# Nanobody substitutions against the ribonuclease E inhibitor RraB

The target is RraB from Terriglobus: MPTPTNIQSEIIRHRESNNERLKQMVDDQVNMETTRPVFLRFSAHNYDDAVGLSRMLFAKGMRLIQPEPQQDGHHWTVEVATKHNLRELTQEDFTCDLVTLASGVHATYDCWDFLSNDVAEETQEHNKVPEAQ

The starting nanobody, numbered sequentially like the target, is: QVQLQESGGGLVQAGGSLRLSCAASERLDSFLIIGWFRQAPGREREFLAQILIWDDGTYYAESVKDRTTISRDNAKNTVYLEMNNLNADDTGIYFCAARRRLSWGGRNEYDYWGQGTQVTVSS

The predicted pose of the binder on its target:
Amino acid sequence: MPTPTNIQSEIIRHRESNNERLKQMVDDQVNMETTRPVFLRFSAHNYDDAVGLSRMLFAKGMRLIQPEPQQDGHHWTVEVATKHNLRELTQEDFTCDLVTLASGVHATYDCWDFLSNDVAEETQEHNKVPEAQ
Amino acid sequence: QVQLQESGGGLVQAGGSLRLSCAASERLDSFLIIGWFRQAPGREREFLAQILIWDDGTYYAESVKDRTTISRDNAKNTVYLEMNNLNADDTGIYFCAARRRLSWGGRNEYDYWGQGTQVTVSS
């Protein structure tokens, strides 16, 4: 199926959003290399498409964080969790894969997020070796 | 509607341990994440530990990671915090908190908070 104009506009939208977020993450000194929980939101026009999308995301190893698609006005949302580092998540090919996957079932890849809590850095906690002392 | 109830606080001797419980009024798997915080007198609330409900991923603040464990029991709808080797700086009010879903496009913060349980560490 050829890439329609709405796919290209969605990729551009995510590129602009990711560029803004990268600036904020640098300013906030967020560790972008650590694998951490990340969350993705998608929207579909009807329930059947949302269920189909949910099954495709699950097959890709993502976890539904709600048992059913949730109705939000005239759309249905699907929210999933996975683990990635933030640098990979903001790359264009990752964005393109999700936009294309969603478009294939008449859905939209809306946005992503992560928790900004002060969690422990991934390796420094577990790299404390009690040497002979 | 969501209620979180901490228990297990009180007076503890220095060098001792605390074991706190956070009982939720609904199934734990209705939440995304549950965490523990504390607030010492005159200080800002401080993150201690969190557990991701869907995969049991645990994360700890650097200051307490070597003596702290967060865990859960789904059958009891309860999340636990264990902390060892207590000292006077551990005195404060301990809170559990939960987040049901993400606030997309905004700052992500915990949605529900318990009332807190006092822990006092004495010599």

All structures and binding outcomes here are computed predictions, with no measured affinities behind them.

## Round 1: W104P

W104P, in CDR3, is computed to be unfavorable. The tryptophan lies against target F39, L40, R41, E79, C111, W112 and D113, and hydrogen-bonds to E79. With proline, the binder cannot be placed reliably, probably because the small ring neither covers this strand surface nor donates a hydrogen bond. The starting design remains the incumbent.

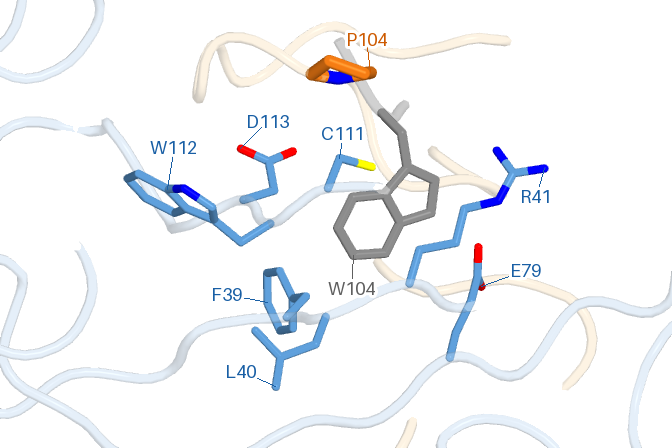
W104P beside target F39, E79 and D113, with the old side chain gray, the new one orange and target residues blue. In every panel, a dashed line is a polar contact in that particular model; a bond that most other predictions lack is treated as absent in the text.

## Round 2: W54I

The CDR2 substitution W54I is computed to be favorable and gives a new incumbent. Tryptophan contacts target R63, A81 and T82, with a backbone hydrogen bond to R63, whereas isoleucine rests on R63 and I65. The binder shifts, bringing its F47, L52 and Y59 against target N117, F39 and R36, respectively. A compact hydrophobic residue may let the whole face seat better.

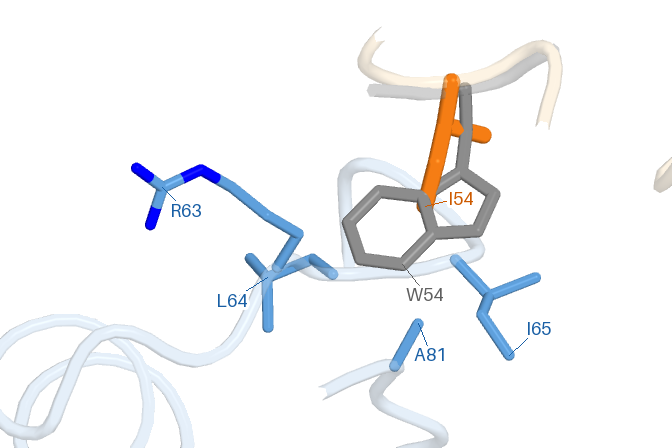
W54I near target R63, I65 and A81, with the old binder overlaid on the new pose.

## Round 3: E109R

Reversing a CDR3 charge with E109R is computed to be neutral, so the incumbent stays. Glutamate only grazes target L115 and A120, while arginine forms a salt bridge with D118 in a shifted pose. The cost of desolvating that pair may cancel its benefit.

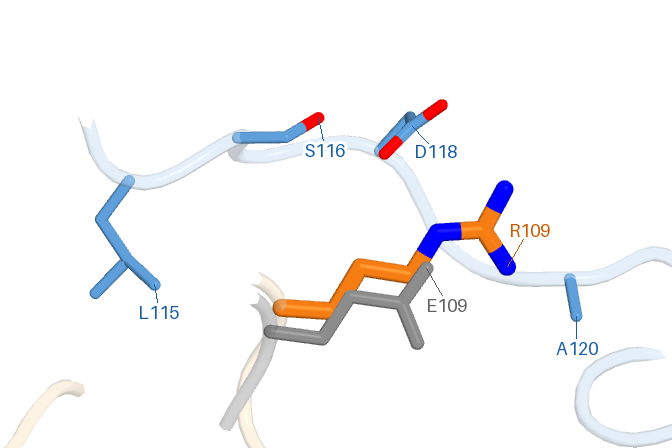
E109R with target L115, D118 and A120.

## Round 4: Y110L

Y110L, also in CDR3, makes little computed difference and is not kept. Tyrosine leans on target L115, but leucine only brushes L115 and N117. The binder moves and its R99 also leaves target L115, suggesting that this packing is dispensable in the incumbent.

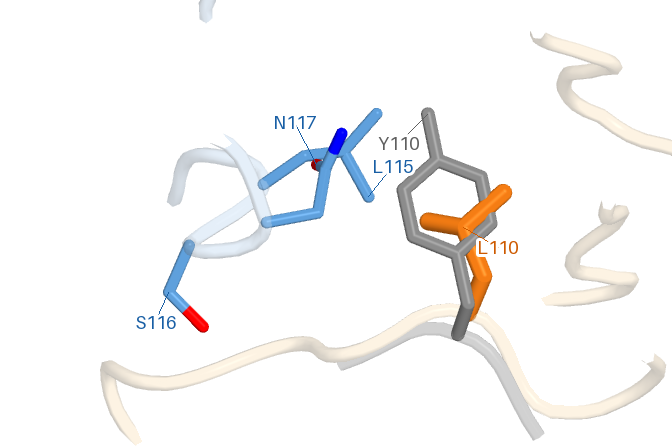
Y110L with target L115, S116 and N117.

## Round 5: L32F

In CDR1, L32F is computed to be strongly unfavorable. Phenylalanine keeps leucine's contacts with target F39 and I65 and adds L115, but the pose changes and binder I54 and D55 both lose target R63. The larger ring appears to lever CDR2 away.

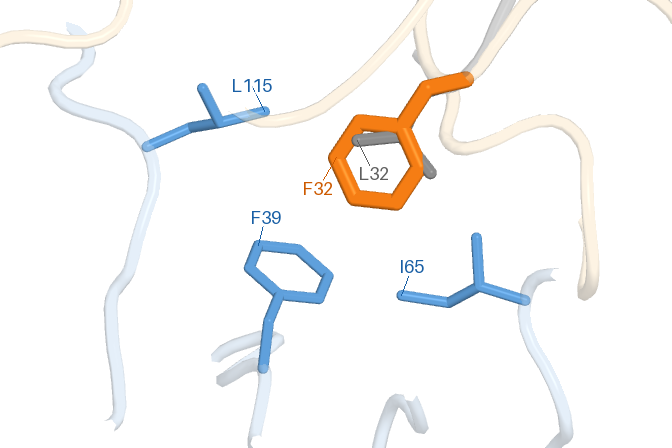
L32F with target F39, I65 and L115.

## Round 6: D55S

D55S is computed to be highly unfavorable. Both aspartate and serine at this CDR2 position touch target R63, so the contacts do not explain the drop. Losing a negative charge beside the arginine is one possible cause.

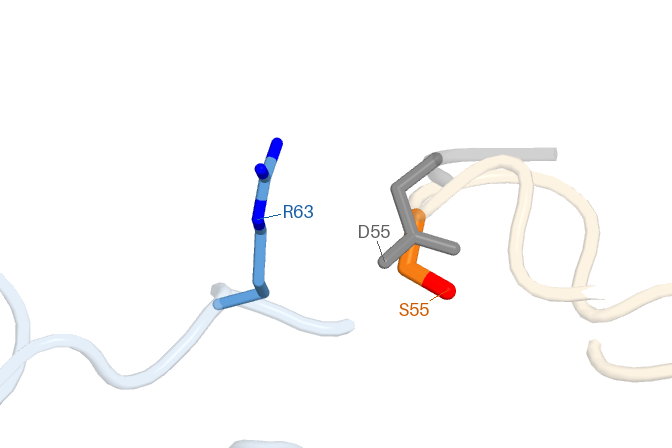
D55S beside target R63, with the old binder overlaid on the new pose.

## Round 7: L32Y

The computed effect of L32Y is strongly unfavorable. Leucine fits against target F39 and I65, whereas the tyrosine variant has no dependable binding geometry. Together with L32F, this suggests that the site has too little room for an aromatic ring.

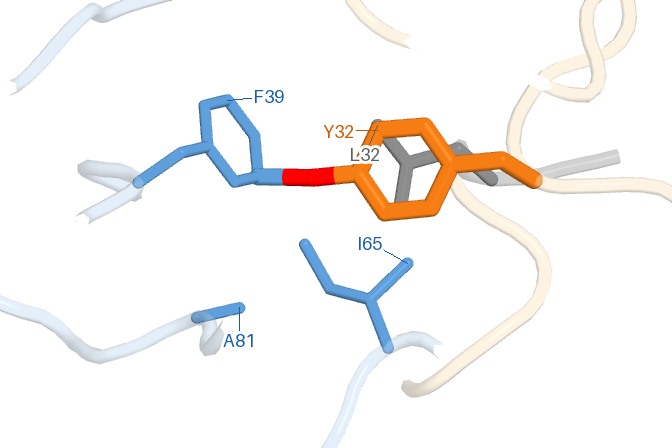
L32Y with target F39, I65 and A81.

## Round 8: Y110E

Y110E is computed to be very unfavorable. The incumbent's tyrosine sits against target L115, and with glutamate the complex becomes uncertain. Since leucine is tolerated here, a charge beside a hydrophobic residue is a likelier problem than the missing ring.

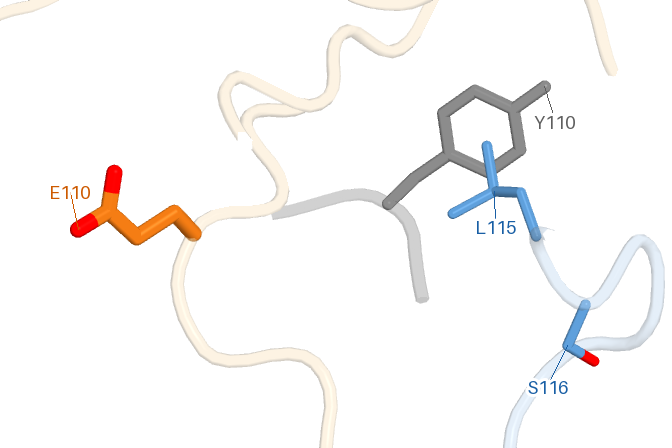
Y110E near target L115 and S116, with the variant overlaid on the earlier pose.

## Round 9: L52F/W104F

Together, L52F/W104F are computed to be strongly unfavorable. Binder L52 and W104 both contact target F39 in the incumbent, but the variant finds no convincing placement. Phenylalanine cannot make W104's hydrogen bond to target E79 and might crowd position 52, though the two effects cannot be separated.

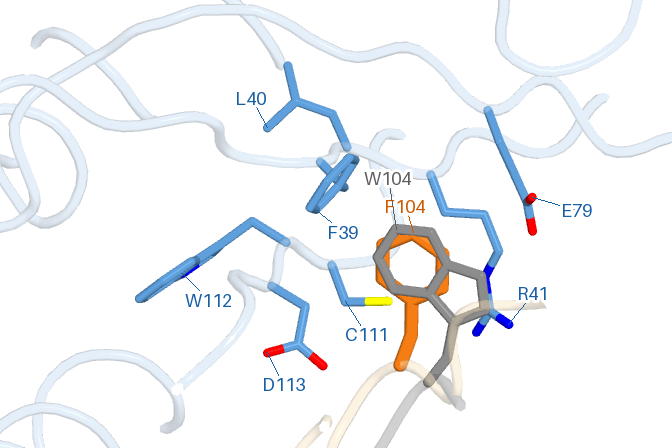
W104F with target F39, E79 and W112.

## Round 10: W104N

On its own, W104N is computed to be highly unfavorable. No trustworthy pose remains. Asparagine can donate a hydrogen bond, but it probably lacks the reach and area to span target F39, E79 and W112 as the indole does.

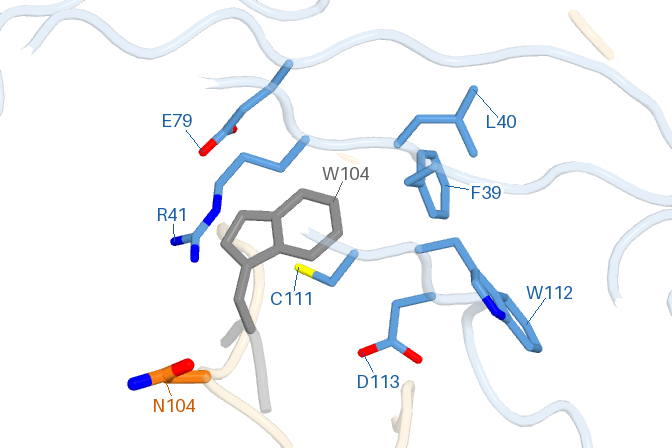
W104N near target F39, E79 and W112, with the variant overlaid on the earlier pose.

## Round 11: Y59R/W104V

Y59R/W104V is computed to be strongly unfavorable, leaving the binding mode unresolved. In the incumbent, CDR2's Y59 hydrogen-bonds to target T34 and lies along T35, R36 and P37. Arginine could be repelled by target R36, while valine offers far less surface than W104. Earlier rounds make losing the tryptophan a plausible cause, but neither substitution is tested alone.

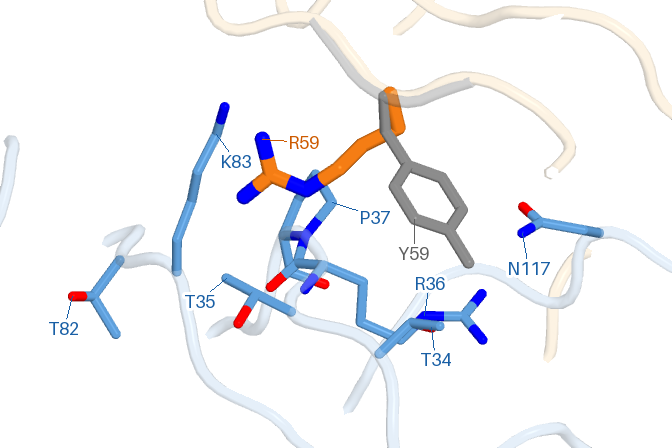
Y59R near target T34, R36 and P37, with the variant overlaid on the earlier pose.

## Round 12: G57S

G57S in CDR2 is computed to be neutral, and the incumbent still carries only W54I. Glycine and serine both just skim target K83, so the added hydroxyl seems to find nothing useful to do.

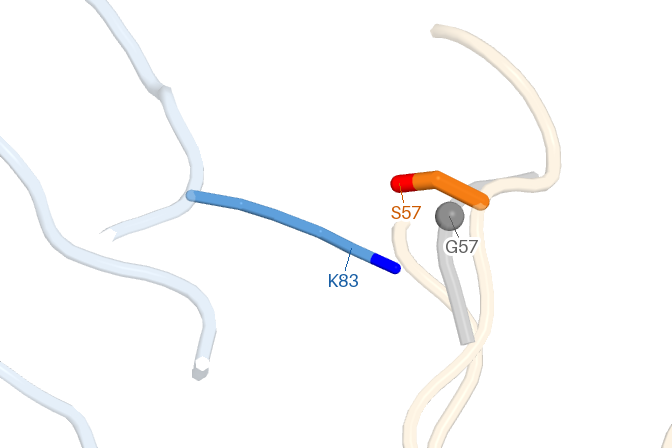
G57S beside target K83.

## Round 13: L102P

L102P is computed to be favorable and joins the incumbent. This CDR3 proline retains leucine's contact with target F39 and adds I65. As the pose adjusts, binder R101 forms a salt bridge with target E79, while binder S103 and the W104 backbone hydrogen-bond to target D113.

In exchange, binder R99 leaves target L115, and binder N108 loses hydrogen bonds to target D113 and S116. Proline restricts the backbone and may hold the loop in a shape that suits the target's strands.

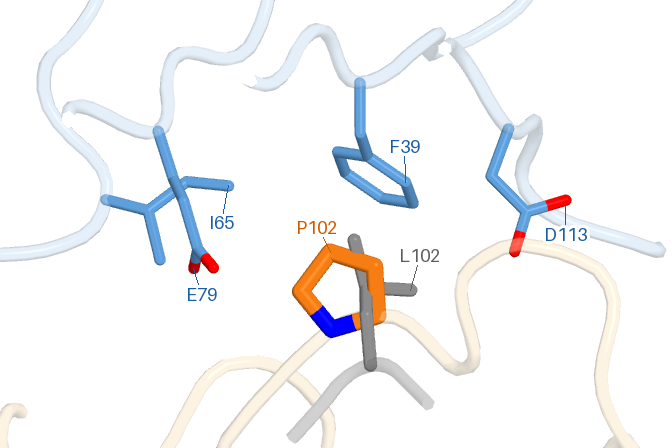
L102P with target F39, I65, E79 and D113.

## Round 14: P102Q

Replacing that proline through P102Q is computed to be strongly unfavorable. Glutamine gives up target F39 and I65 without finding a stable partner, and the new links to E79 and D113 disappear. The shifted binder regains contacts with target L115 and S116, and its R45 reaches target V119, apparently without compensating. This supports a loop-shaping role for P102.

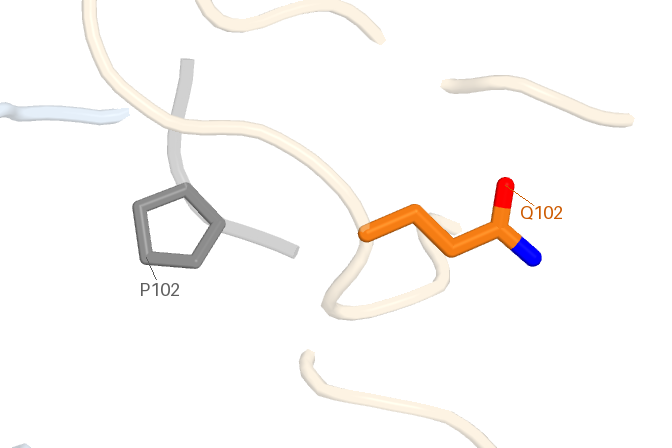
P102Q, with the old binder overlaid on the new pose and no target residue near enough to draw.

## Round 15: L52V

L52V is computed to be unfavorable. In CDR2, leucine reaches target P37 and F39, whereas valine makes only glancing contact with L115. The pose moves and binder Y59 loses target P37 too. Valine is probably too short for this hydrophobic patch.

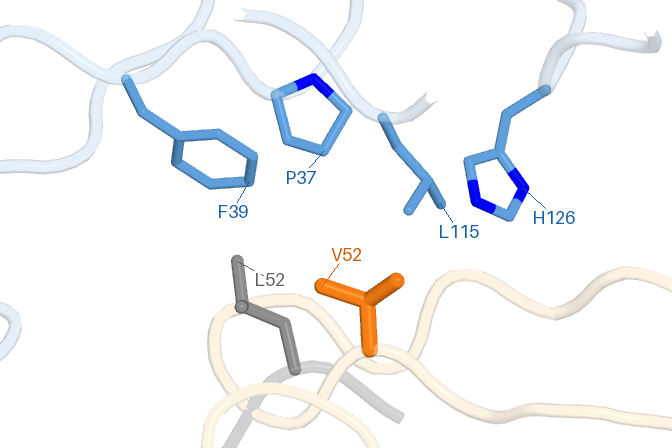
L52V with target P37, F39 and L115.

## Round 16: Y59L/S103P

The pair Y59L/S103P is computed to be favorable, and both enter the incumbent. Binder position 59 trades target P37 and L115 for R36. At position 103, serine's hydrogen bonds to target D113 give way to proline packing against F39, D113 and L115.

In the adjusted pose, binder I33 meets target F39, binder R99 returns to target L115, and binder N108 hydrogen-bonds to the target's S116 backbone. Extra nonpolar contact and a stiffer CDR3 could explain the gain, but neither substitution can be credited alone.

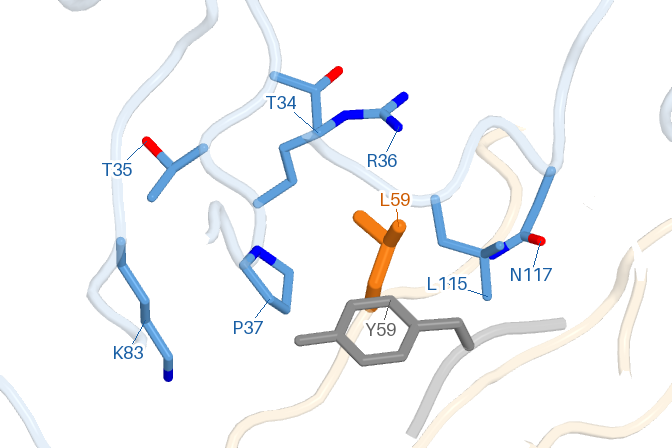
Y59L with target R36, P37 and L115.

## Round 17: P103R/Y110F

P103R/Y110F is computed to be unfavorable, so the incumbent stands. Arginine replaces proline's packing with a salt bridge to target D113. Phenylalanine contacts target V119, giving up tyrosine's contact with L115 and hydrogen bond to N117.

The shifted binder gains target E122 and P130, but its I33 loses target F39, its F47 and Q50 lose target N117, and its R101 approaches the like-charged target R41. These costs seem to outweigh the gains, and either substitution could be responsible.

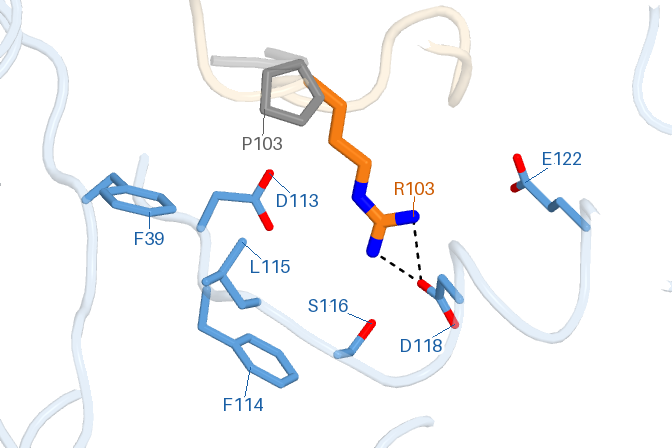
P103R with target F39, D113 and L115.

## The resulting design

The best design carries W54I/Y59L/L102P/S103P and is computed to be far more favorable than the start, with a confidently predicted interface.

Its sequence is: QVQLQESGGGLVQAGGSLRLSCAASERLDSFLIIGWFRQAPGREREFLAQILIIDDGTLYAESVKDRTTISRDNAKNTVYLEMNNLNADDTGIYFCAARRRPPWGGRNEYDYWGQGTQVTVSS

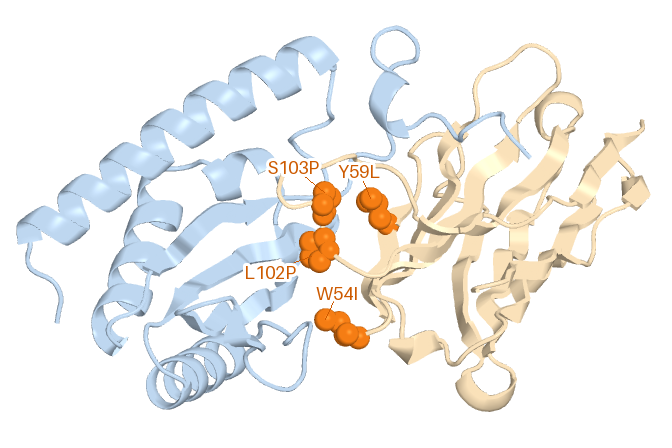
The whole complex, with the target pale blue, the binder pale orange and the W54I/Y59L/L102P/S103P side chains as orange spheres.

## What RraB wants from a binder

The predictions favor closely fitted hydrophobic coverage of target F39, I65 and L115, with polar links to E79 and D113. Binder W104 appears to be the anchor, since every variant lacking it fares worse. Just before it, proline is favored at 102, and also at 103 when introduced together with L59.

Around that core, the models prefer medium-sized aliphatic residues on the binder: leucine at 32 and 52, and isoleucine at 54. They also favor keeping binder D55 beside target R63. Serine at 57, arginine at 109 and leucine at 110 are tolerated where tried, without benefit.

The predictions argue against aromatics at binder position 32, a shorter side chain at 52, glutamine at 102 and glutamate at 110. An added contact or salt bridge does not guarantee better predicted binding, especially when neighboring residues lose their partners.